# A nanobody interface with an anti-sigma factor antagonist

The target was an anti-sigma factor antagonist from Gammaproteobacteria. The site on it was a mostly helical surface with adjoining loops, mixing hydrophobic side chains with serines and basic residues.

Target sequence: MSILSSKEAGVLIVMPGIRLDTQSAPETDQLIVDAITRGETRVLVDFAQTGYISSAGLRVLLKATKQLKQSGGAFGLCNANEQIREVLEISGFATIIACYASLDEALQALSA

Starting nanobody (VHH): EVQLVESGGGLVQAGGSLRLSCVASGITLEEYATAWYRQPPGNERDWVATILDEYTFYADSVKGRFTVSRDNAKNTLYLQMNSLEPEDTATYYCWDIDYDIWGQGTLVTVSS

Backbone model:
Amino acid sequence: MSILSSKEAGVLIVMPGIRLDTQSAPETDQLIVDAITRGETRVLVDFAQTGYISSAGLRVLLKATKQLKQSGGAFGLCNANEQIREVLEISGFATIIACYASLDEALQALSA
Amino acid sequence: EVQLVESGGGLVQAGGSLRLSCVASGITLEEYATAWYRQPPGNERDWVATILDEYTFYADSVKGRFTVSRDNAKNTLYLQMNSLEPEDTATYYCWDIDYDIWGQGTLVTVSS
């Protein structure tokens, strides 16, 4: 499972692998934390290749949301499948994390 | 073997308070996002509150009146309910996101 990252229009795009869970969450978290420390202010998690999220994965997203809010930046998600969207809605996290249907929509919102 | 057991429900007058408990066995609550839901008579379950680590989230209808918390040493989730209203009458359930399990519920009746 490899995490990918790229940058487009001033937004750091982080793409977790097939699962964002206990095994992959630490790597994802470290990548985001390092980027924020280096000065990235706009971060997007792209779930295009991700089929599952656990409590450990939710923890990464929540931490990123809080860190970027505190620094005046922005954090969002895109391309969540139905299973991930259901988890976010049932857990109540969809009310605090910006979720976009597509990468293009997310980039437009975050690059402004 | 994994089990959640709610308790602390009862009859209370409007404006009163109750504290609900959810004791877990077979899992360690500290590791997971856990939540309270409620099911009013004749209706579907509604999300009430979620806790993950130090982060707490609340439905708009209970924000400012209810507090979710966790005692890791006792492996117990709590819901402190203040300023109770008749609309809070429901069976309250705790839920674990990773195991997707529910307790049997504890009934709260709020009289006017």
């Amino acid at each position: 499972m490899s995490i990918l990252s790229s940058k487009e229009a001033g937004v750091l795009i982080v793409m977790p692998g097939i699962r964002l869970d206990t095994q992959s969450a630490p790597e994802t978290d470290q990548l985001i934390v390092d980027a924020i420390t280096r000065g990235e202010t706009r971060v997007l998690v792209d779930f295009a290749q991700t089929g599952y999220i656990s409590s450990a994965g939710l923890r990464v997203l929540l931490k990123a949301t809080k860190q970027l809010k505190q620094s005046g930046g922005a954090f969002g998600l895109c391309n969540a499948n139905e299973q991930i969207r259901e988890v976010l809605e049932i857990s109540g996290f969809a009310t605090i994390i910006a979720c976009y249907a597509s990468l293009d929509e997310a980039l437009q919102a975050l690059s402004a | 073997e994994v089990q959640l057991v709610e308790s602390g429900g009862g009859l209370v007058q409007a404006g009163g308070s109750l504290r609900l408990s959810c004791v877990a066995s077979g899992i360690t609550l500290e590791e997971y996002a856990t939540a309270w839901y409620r099911q009013p008579p004749g209706n579907e379950r509604d999300w009430v509150a979620t806790i993950l680590d130090e982060y707490t989230f609340y439905a708009d209808s209970v924000k400012g009146r209810f507090t979710v918390s966790r005692d890791n040493a006792k492996n117990t989730l709590y819901l402190q309910m203040n300023s109770l209203e008749p609309e809070d009458t429901a069976t309250y359930y705790c839920w674990d996101i990773d195991y997707d399990i529910w307790g049997q519920g504890t009934l709260v009746t709020v009289s006017s």

Every structure and outcome here was computed rather than measured, reflecting a model's assessment of the interface. Numbering runs sequentially along each chain, without an antibody scheme. All substitutions were in the binder, and each variant was compared with its parent sequence, the best design up to that point.

## CDR2 and the neighbouring loops

E31D/F57L was predicted to be beneficial and became the parent sequence. In CDR1, Asp31 kept the backbone hydrogen bond that glutamate had made to target Arg59. In CDR2, Leu57 lay against target Phe93 and Ile96, as phenylalanine had, and also reached Gly92. The smaller hydrophobic side chain may have fitted this patch better, although neither substitution was tested alone.

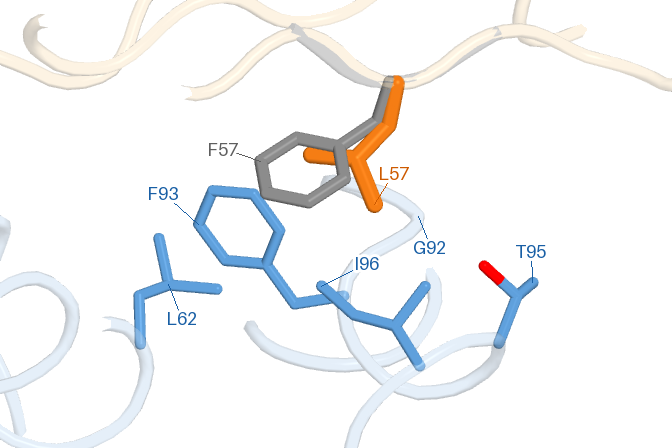
F57L beside target Gly92, Phe93 and Ile96, with the old side chain in gray, the new one in orange and target residues in blue. Dashes in these pictures mark polar contacts in a single prediction; the description keeps to bonds found in a majority of the models.

With T50N, the modelled interaction became much weaker. Thr50 in CDR2 had hydrogen-bonded to the backbone of target Ser91 and rested against Ser91 and Phe93. Asparagine kept only the packing with Ser91, suggesting that its amide could not stand in for threonine's closely spaced hydroxyl and methyl groups.

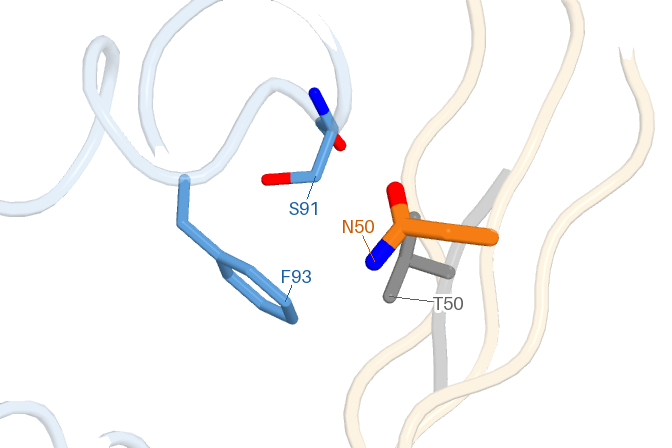
T50N with target Ser91 and Phe93.

D31I/Y55W was predicted to be neutral and was not kept. Ile31 retained the bond to target Arg59, which used the binder's backbone and so needed no particular side chain. In CDR2, Trp55 touched target Leu62 and Lys66, like tyrosine, and extended to Ile96 without a net gain for the variant.

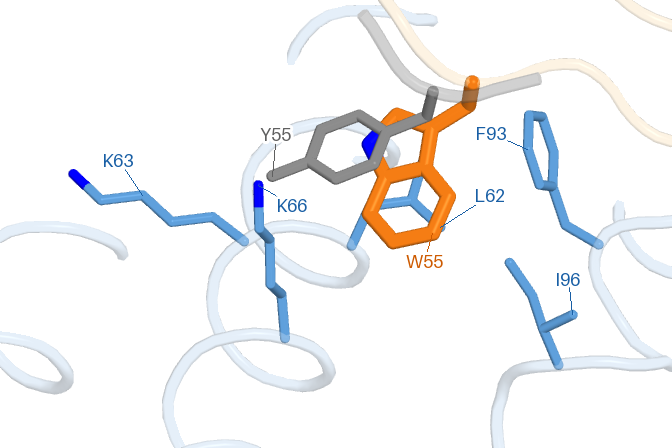
Y55W near target Leu62, Lys66 and Ile96.

D53W/Y55V was a poorer predicted binder. Tryptophan at CDR2 position 53 still touched target Arg59 but could not form aspartate's salt bridge, and binder Asp31 lost its bond to the same arginine. Val55 reached target Leu62 but no longer Lys66. The lost charge pair, the shorter reach or both could have been responsible.

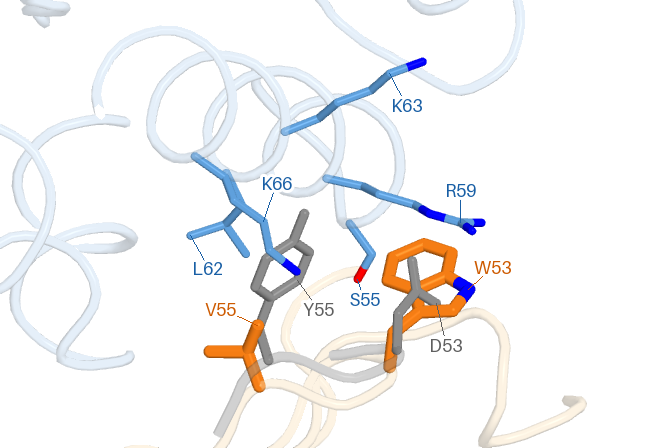
D53W and Y55V with target Arg59, Leu62 and Lys66.

T28D/I97R was less likely to bind, by the model. Position 28 in CDR1 made no stable target contact with either residue. In CDR3, Arg97 exchanged isoleucine's contact with target Ser91 for one with Val87 and a hydrogen bond to the Ile53 backbone. Drawing a charged group out of water may have cost more than that bond returned.

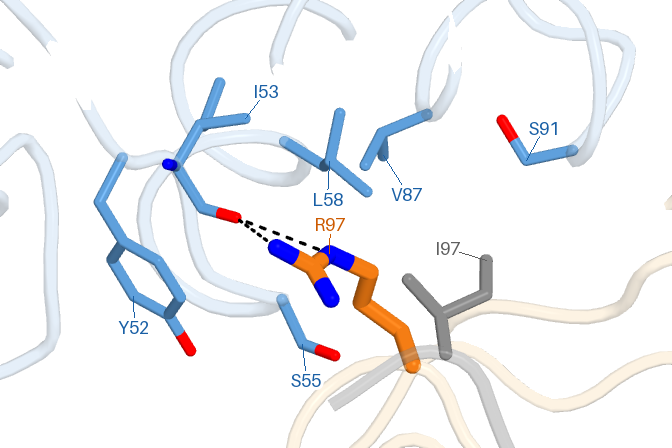
I97R among target Ile53, Val87 and Ser91.

Y55F was predicted to be harmless but offered no gain, so the parent sequence stood. Phenylalanine met target Leu62 and Lys66 just as tyrosine had, implying that the tyrosine hydroxyl contributed little.

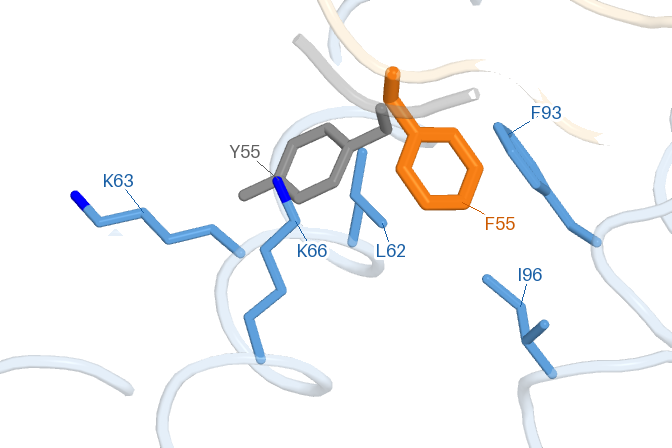
Y55F alongside target Leu62 and Lys66.

The CDR3 pair W95Y/D98G was predicted to be strongly deleterious. Tyr95 preserved tryptophan's contact with target Ile90. Asp98 had nestled against target Ser54 and Ser55, hydrogen-bonding to both the backbone and side chain of Ser55, whereas glycine only grazed that serine. A carboxylate is well suited to accepting such bonds, making its removal the likelier cause, though the pair did not isolate it.

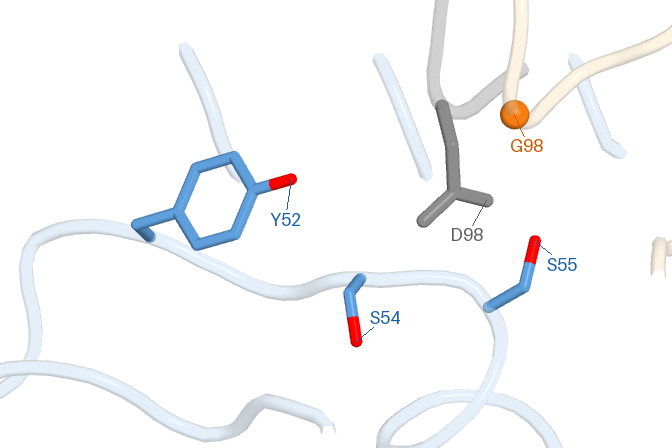
D98G next to target Ser54 and Ser55.

## The CDR2 residues facing target Leu58, Ser91 and Phe93

L52I weakened the modelled interaction. Binder Leu52 had sat among target Leu58, Arg59, Leu62 and Phe93, but isoleucine reached only Leu58 and Arg59. Binder Tyr32 also lost contact with target Ser55. Leucine and isoleucine are isomers, so the difference probably came from shape: isoleucine branches closer to the backbone.

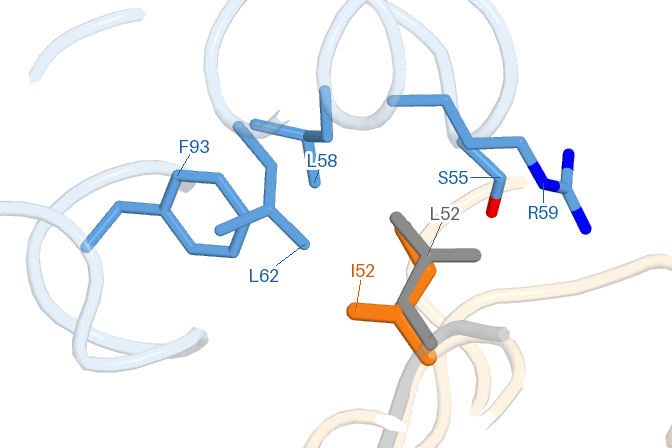
L52I with target Leu58, Arg59, Leu62 and Phe93.

T50L was predicted to be harmful. Leucine maintained the packing against target Ser91 and Phe93 but had no hydroxyl for the Ser91 backbone, and binder Leu52 lost its own contact with target Phe93. Together with T50N, this suggested that position 50 needed both the hydrogen bond and a compact fit.

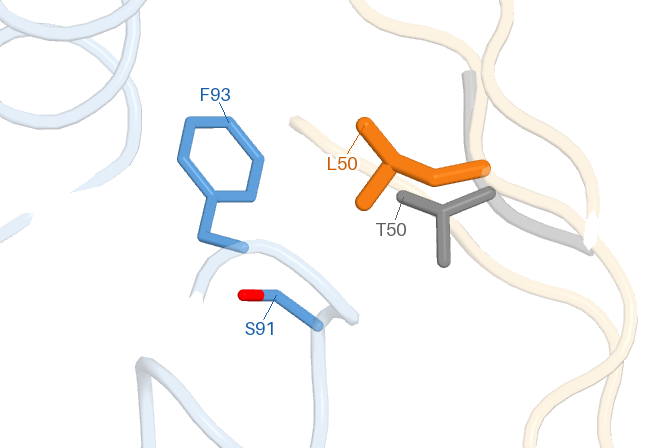
T50L beside target Ser91 and Phe93.

T50F/L52Y was a far poorer predicted binder. Phe50 reached target Leu62 but gave up the Ser91 hydrogen bond. Binder Tyr52 lay against target Ser55, Ala56 and Arg59, away from the hydrophobic residues that leucine had touched. New hydrogen bonds from framework Tyr37 and Trp47 to the target backbone did not compensate, perhaps because two rings were too bulky here.

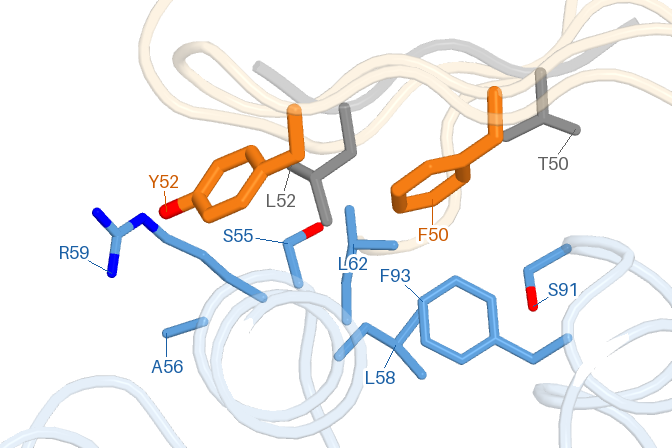
T50F and L52Y among target Ser55, Ala56, Arg59, Leu62, Ser91 and Phe93.

L52Q/D98Q made binding much less likely, by the model. The nanobody could not be placed reliably, so there were no new contacts to interpret. A polar amide at position 52 and the loss of the carboxylate at 98 could each have removed an anchor.

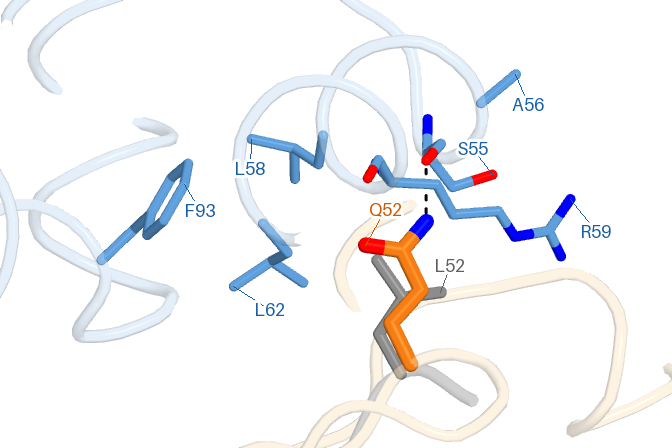
L52Q shown with target Leu58, Arg59, Leu62 and Phe93.

## CDR3 and the contact with target Lys66

Y55Q/I97L strengthened the modelled interaction, and both substitutions were carried forward. Gln55 stayed against target Leu62 and hydrogen-bonded to Lys66, where tyrosine had only packed. An amide oxygen is a natural partner for a lysine amino group. Leu97 touched target Ser54 and Val87 in place of Ser91, and either change could have supplied the gain.

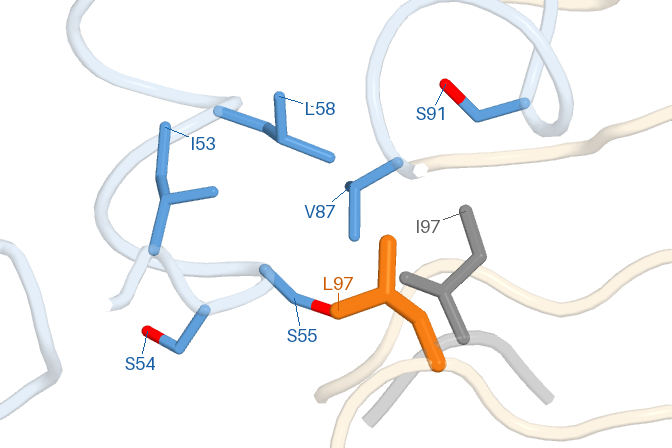
I97L near target Ser54, Val87 and Ser91.

W95N was predicted to be helpful and joined the parent sequence. Tryptophan had leaned on target Ile90, whereas asparagine made no lasting contact with the target. Binder Leu97 meanwhile shifted from target Ser54 and Val87 to Ser91. These contacts did not readily explain the gain, though removing a large ring may have let CDR3 settle more comfortably.

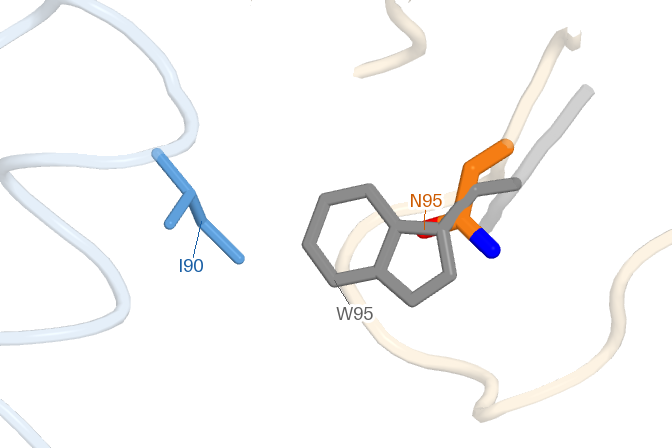
W95N with target Ile90.

E54D/N95W was predicted to be deleterious. Neither acid at CDR2 position 54 engaged the target consistently. The restored Trp95 touched target Ile90 and Ser91, and binder Leu97 moved back to target Ser54 and Val87. Although E54D could have contributed, the result agreed with the previous variant: extra contact from tryptophan did not mean a better predicted interface.

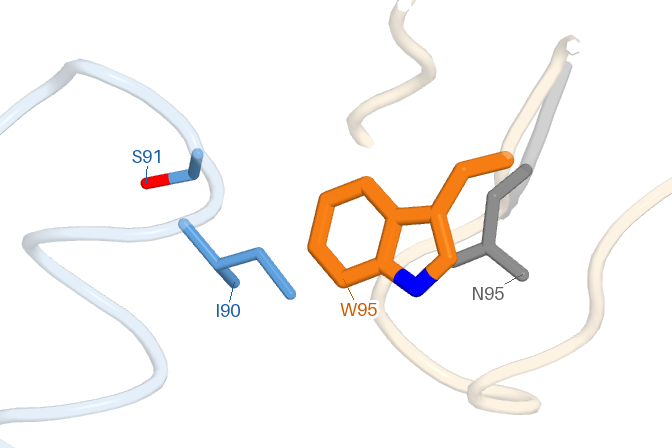
N95W beside target Ile90 and Ser91.

## Around target Ser55, Arg59 and Phe93

D31N left the modelled interaction essentially unchanged and was not adopted. In this parent sequence Asp31 only brushed target Ser55 and Arg59, while Asn31 formed a backbone hydrogen bond to Arg59. Neither that bond nor the charge at position 31 appeared to matter much.

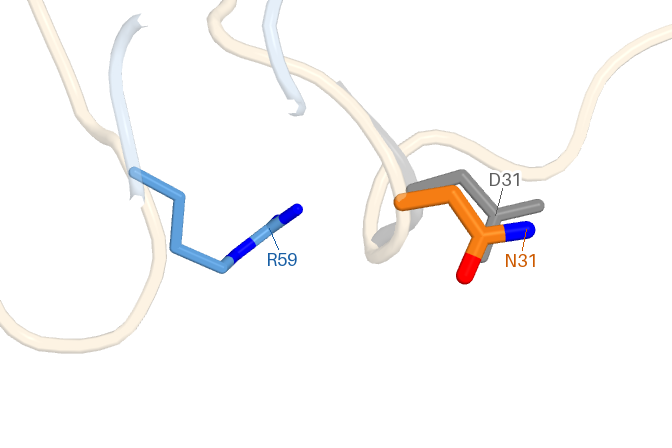
D31N next to target Arg59.

D53P/L57D was far less likely to bind, by the model, and yielded no trustworthy bound arrangement. Proline removed the charge that had paired with target Arg59 and would have constrained the CDR2 backbone. Asp57 put a charge where leucine had met target Phe93 and Ile96. Either could plausibly have disrupted the interface.

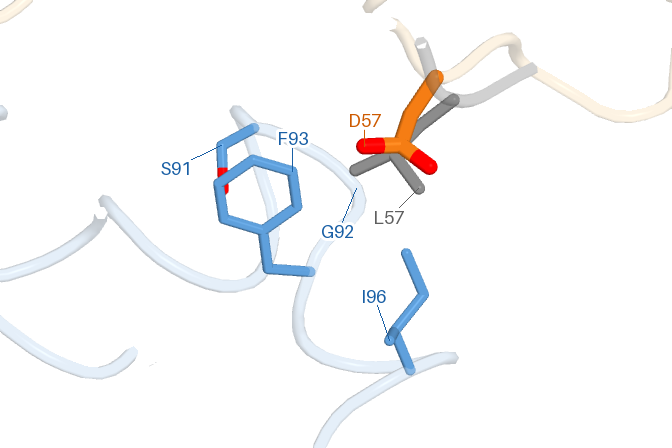
L57D shown with target Gly92, Phe93 and Ile96.

L52M/L57G was predicted to be very harmful. Met52 kept leucine's contacts with target Leu58, Arg59 and Phe93 and added Ser55. Gly57, lacking a side chain, lost target Phe93 and Ile96 and scarcely reached Ser91 and Gly92. The bond from binder Gln55 to target Lys66 also disappeared. The contacts pointed toward the glycine, without clearing the methionine.

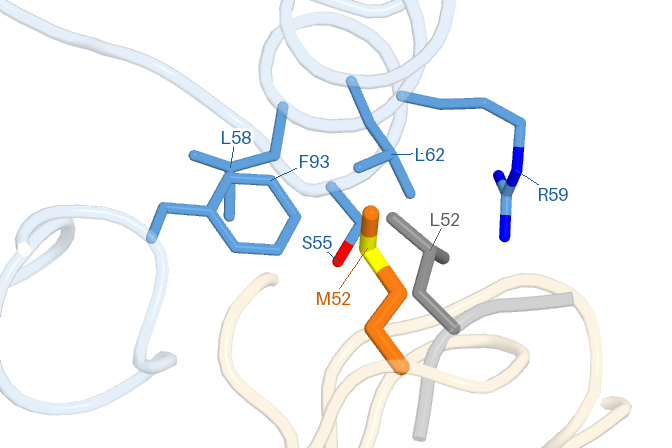
L52M among target Ser55, Leu58, Arg59 and Phe93.

D31G/D98Y gave a much poorer predicted binder, whose position on the target was uncertain. Position 31 had tolerated several residues, so the likelier problem was a bulky tyrosine replacing the aspartate that bonded to target Ser55. Added flexibility from glycine could not be excluded.

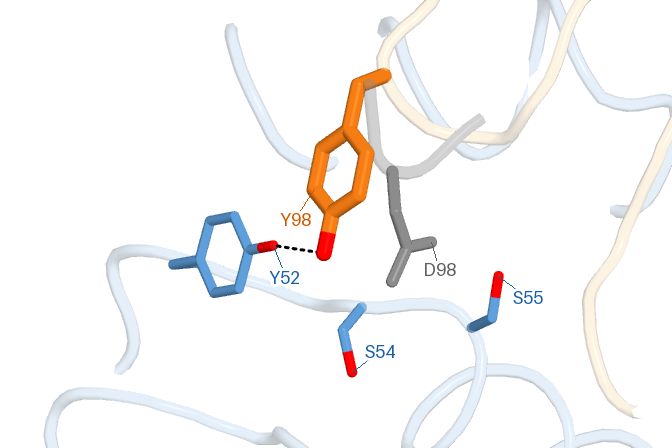
D98Y shown with target Tyr52, Ser54 and Ser55.

## The whole interface

The best design overall carried E31D/Y55Q/F57L/W95N/I97L. It was a far better predicted binder than the starting nanobody, and its interface was modelled with confidence.

Final sequence: EVQLVESGGGLVQAGGSLRLSCVASGITLEDYATAWYRQPPGNERDWVATILDEQTLYADSVKGRFTVSRDNAKNTLYLQMNSLEPEDTATYYCNDLDYDIWGQGTLVTVSS

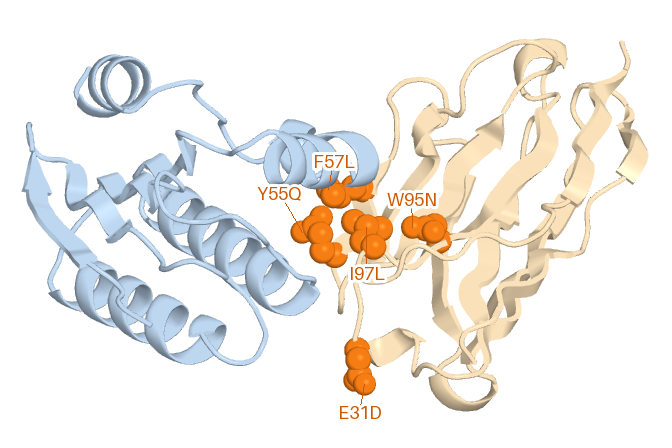
The final complex, with the target in pale blue, the binder in pale orange and side chains that differ from the start as orange spheres.

Against the target's hydrophobic surface, the predictions favored leucine at binder position 52, facing target Leu58, Arg59 and Phe93, and at 57, facing target Phe93 and Ile96. Framework Tyr37 and Trp47 covered the region around target Ile90, while binder Tyr32 and Ala33 met target Ser55, though none of these binder residues was varied.

The favored polar residues were short and closely matched to their partners: Thr50 for the target Ser91 backbone, Asp53 for target Arg59 and Asp98 for target Ser55. Gln55, which bonded to target Lys66, was favored together with an uncharged Leu97. Asparagine was preferred to tryptophan at binder position 95, and position 31 was permissive. The evidence for binder positions 53, 57, 97 and 98 came only from paired substitutions and was therefore less direct.

The predictions argued against replacing the binder's Thr50, changing the branching or polarity of Leu52, putting aromatic rings at both positions, or giving up Asp53 or Asp98. They also disfavored variants with glycine or aspartate at 57, or arginine at 97. Overall, they favored modestly sized hydrophobic side chains flanked by well-placed polar partners over added bulk.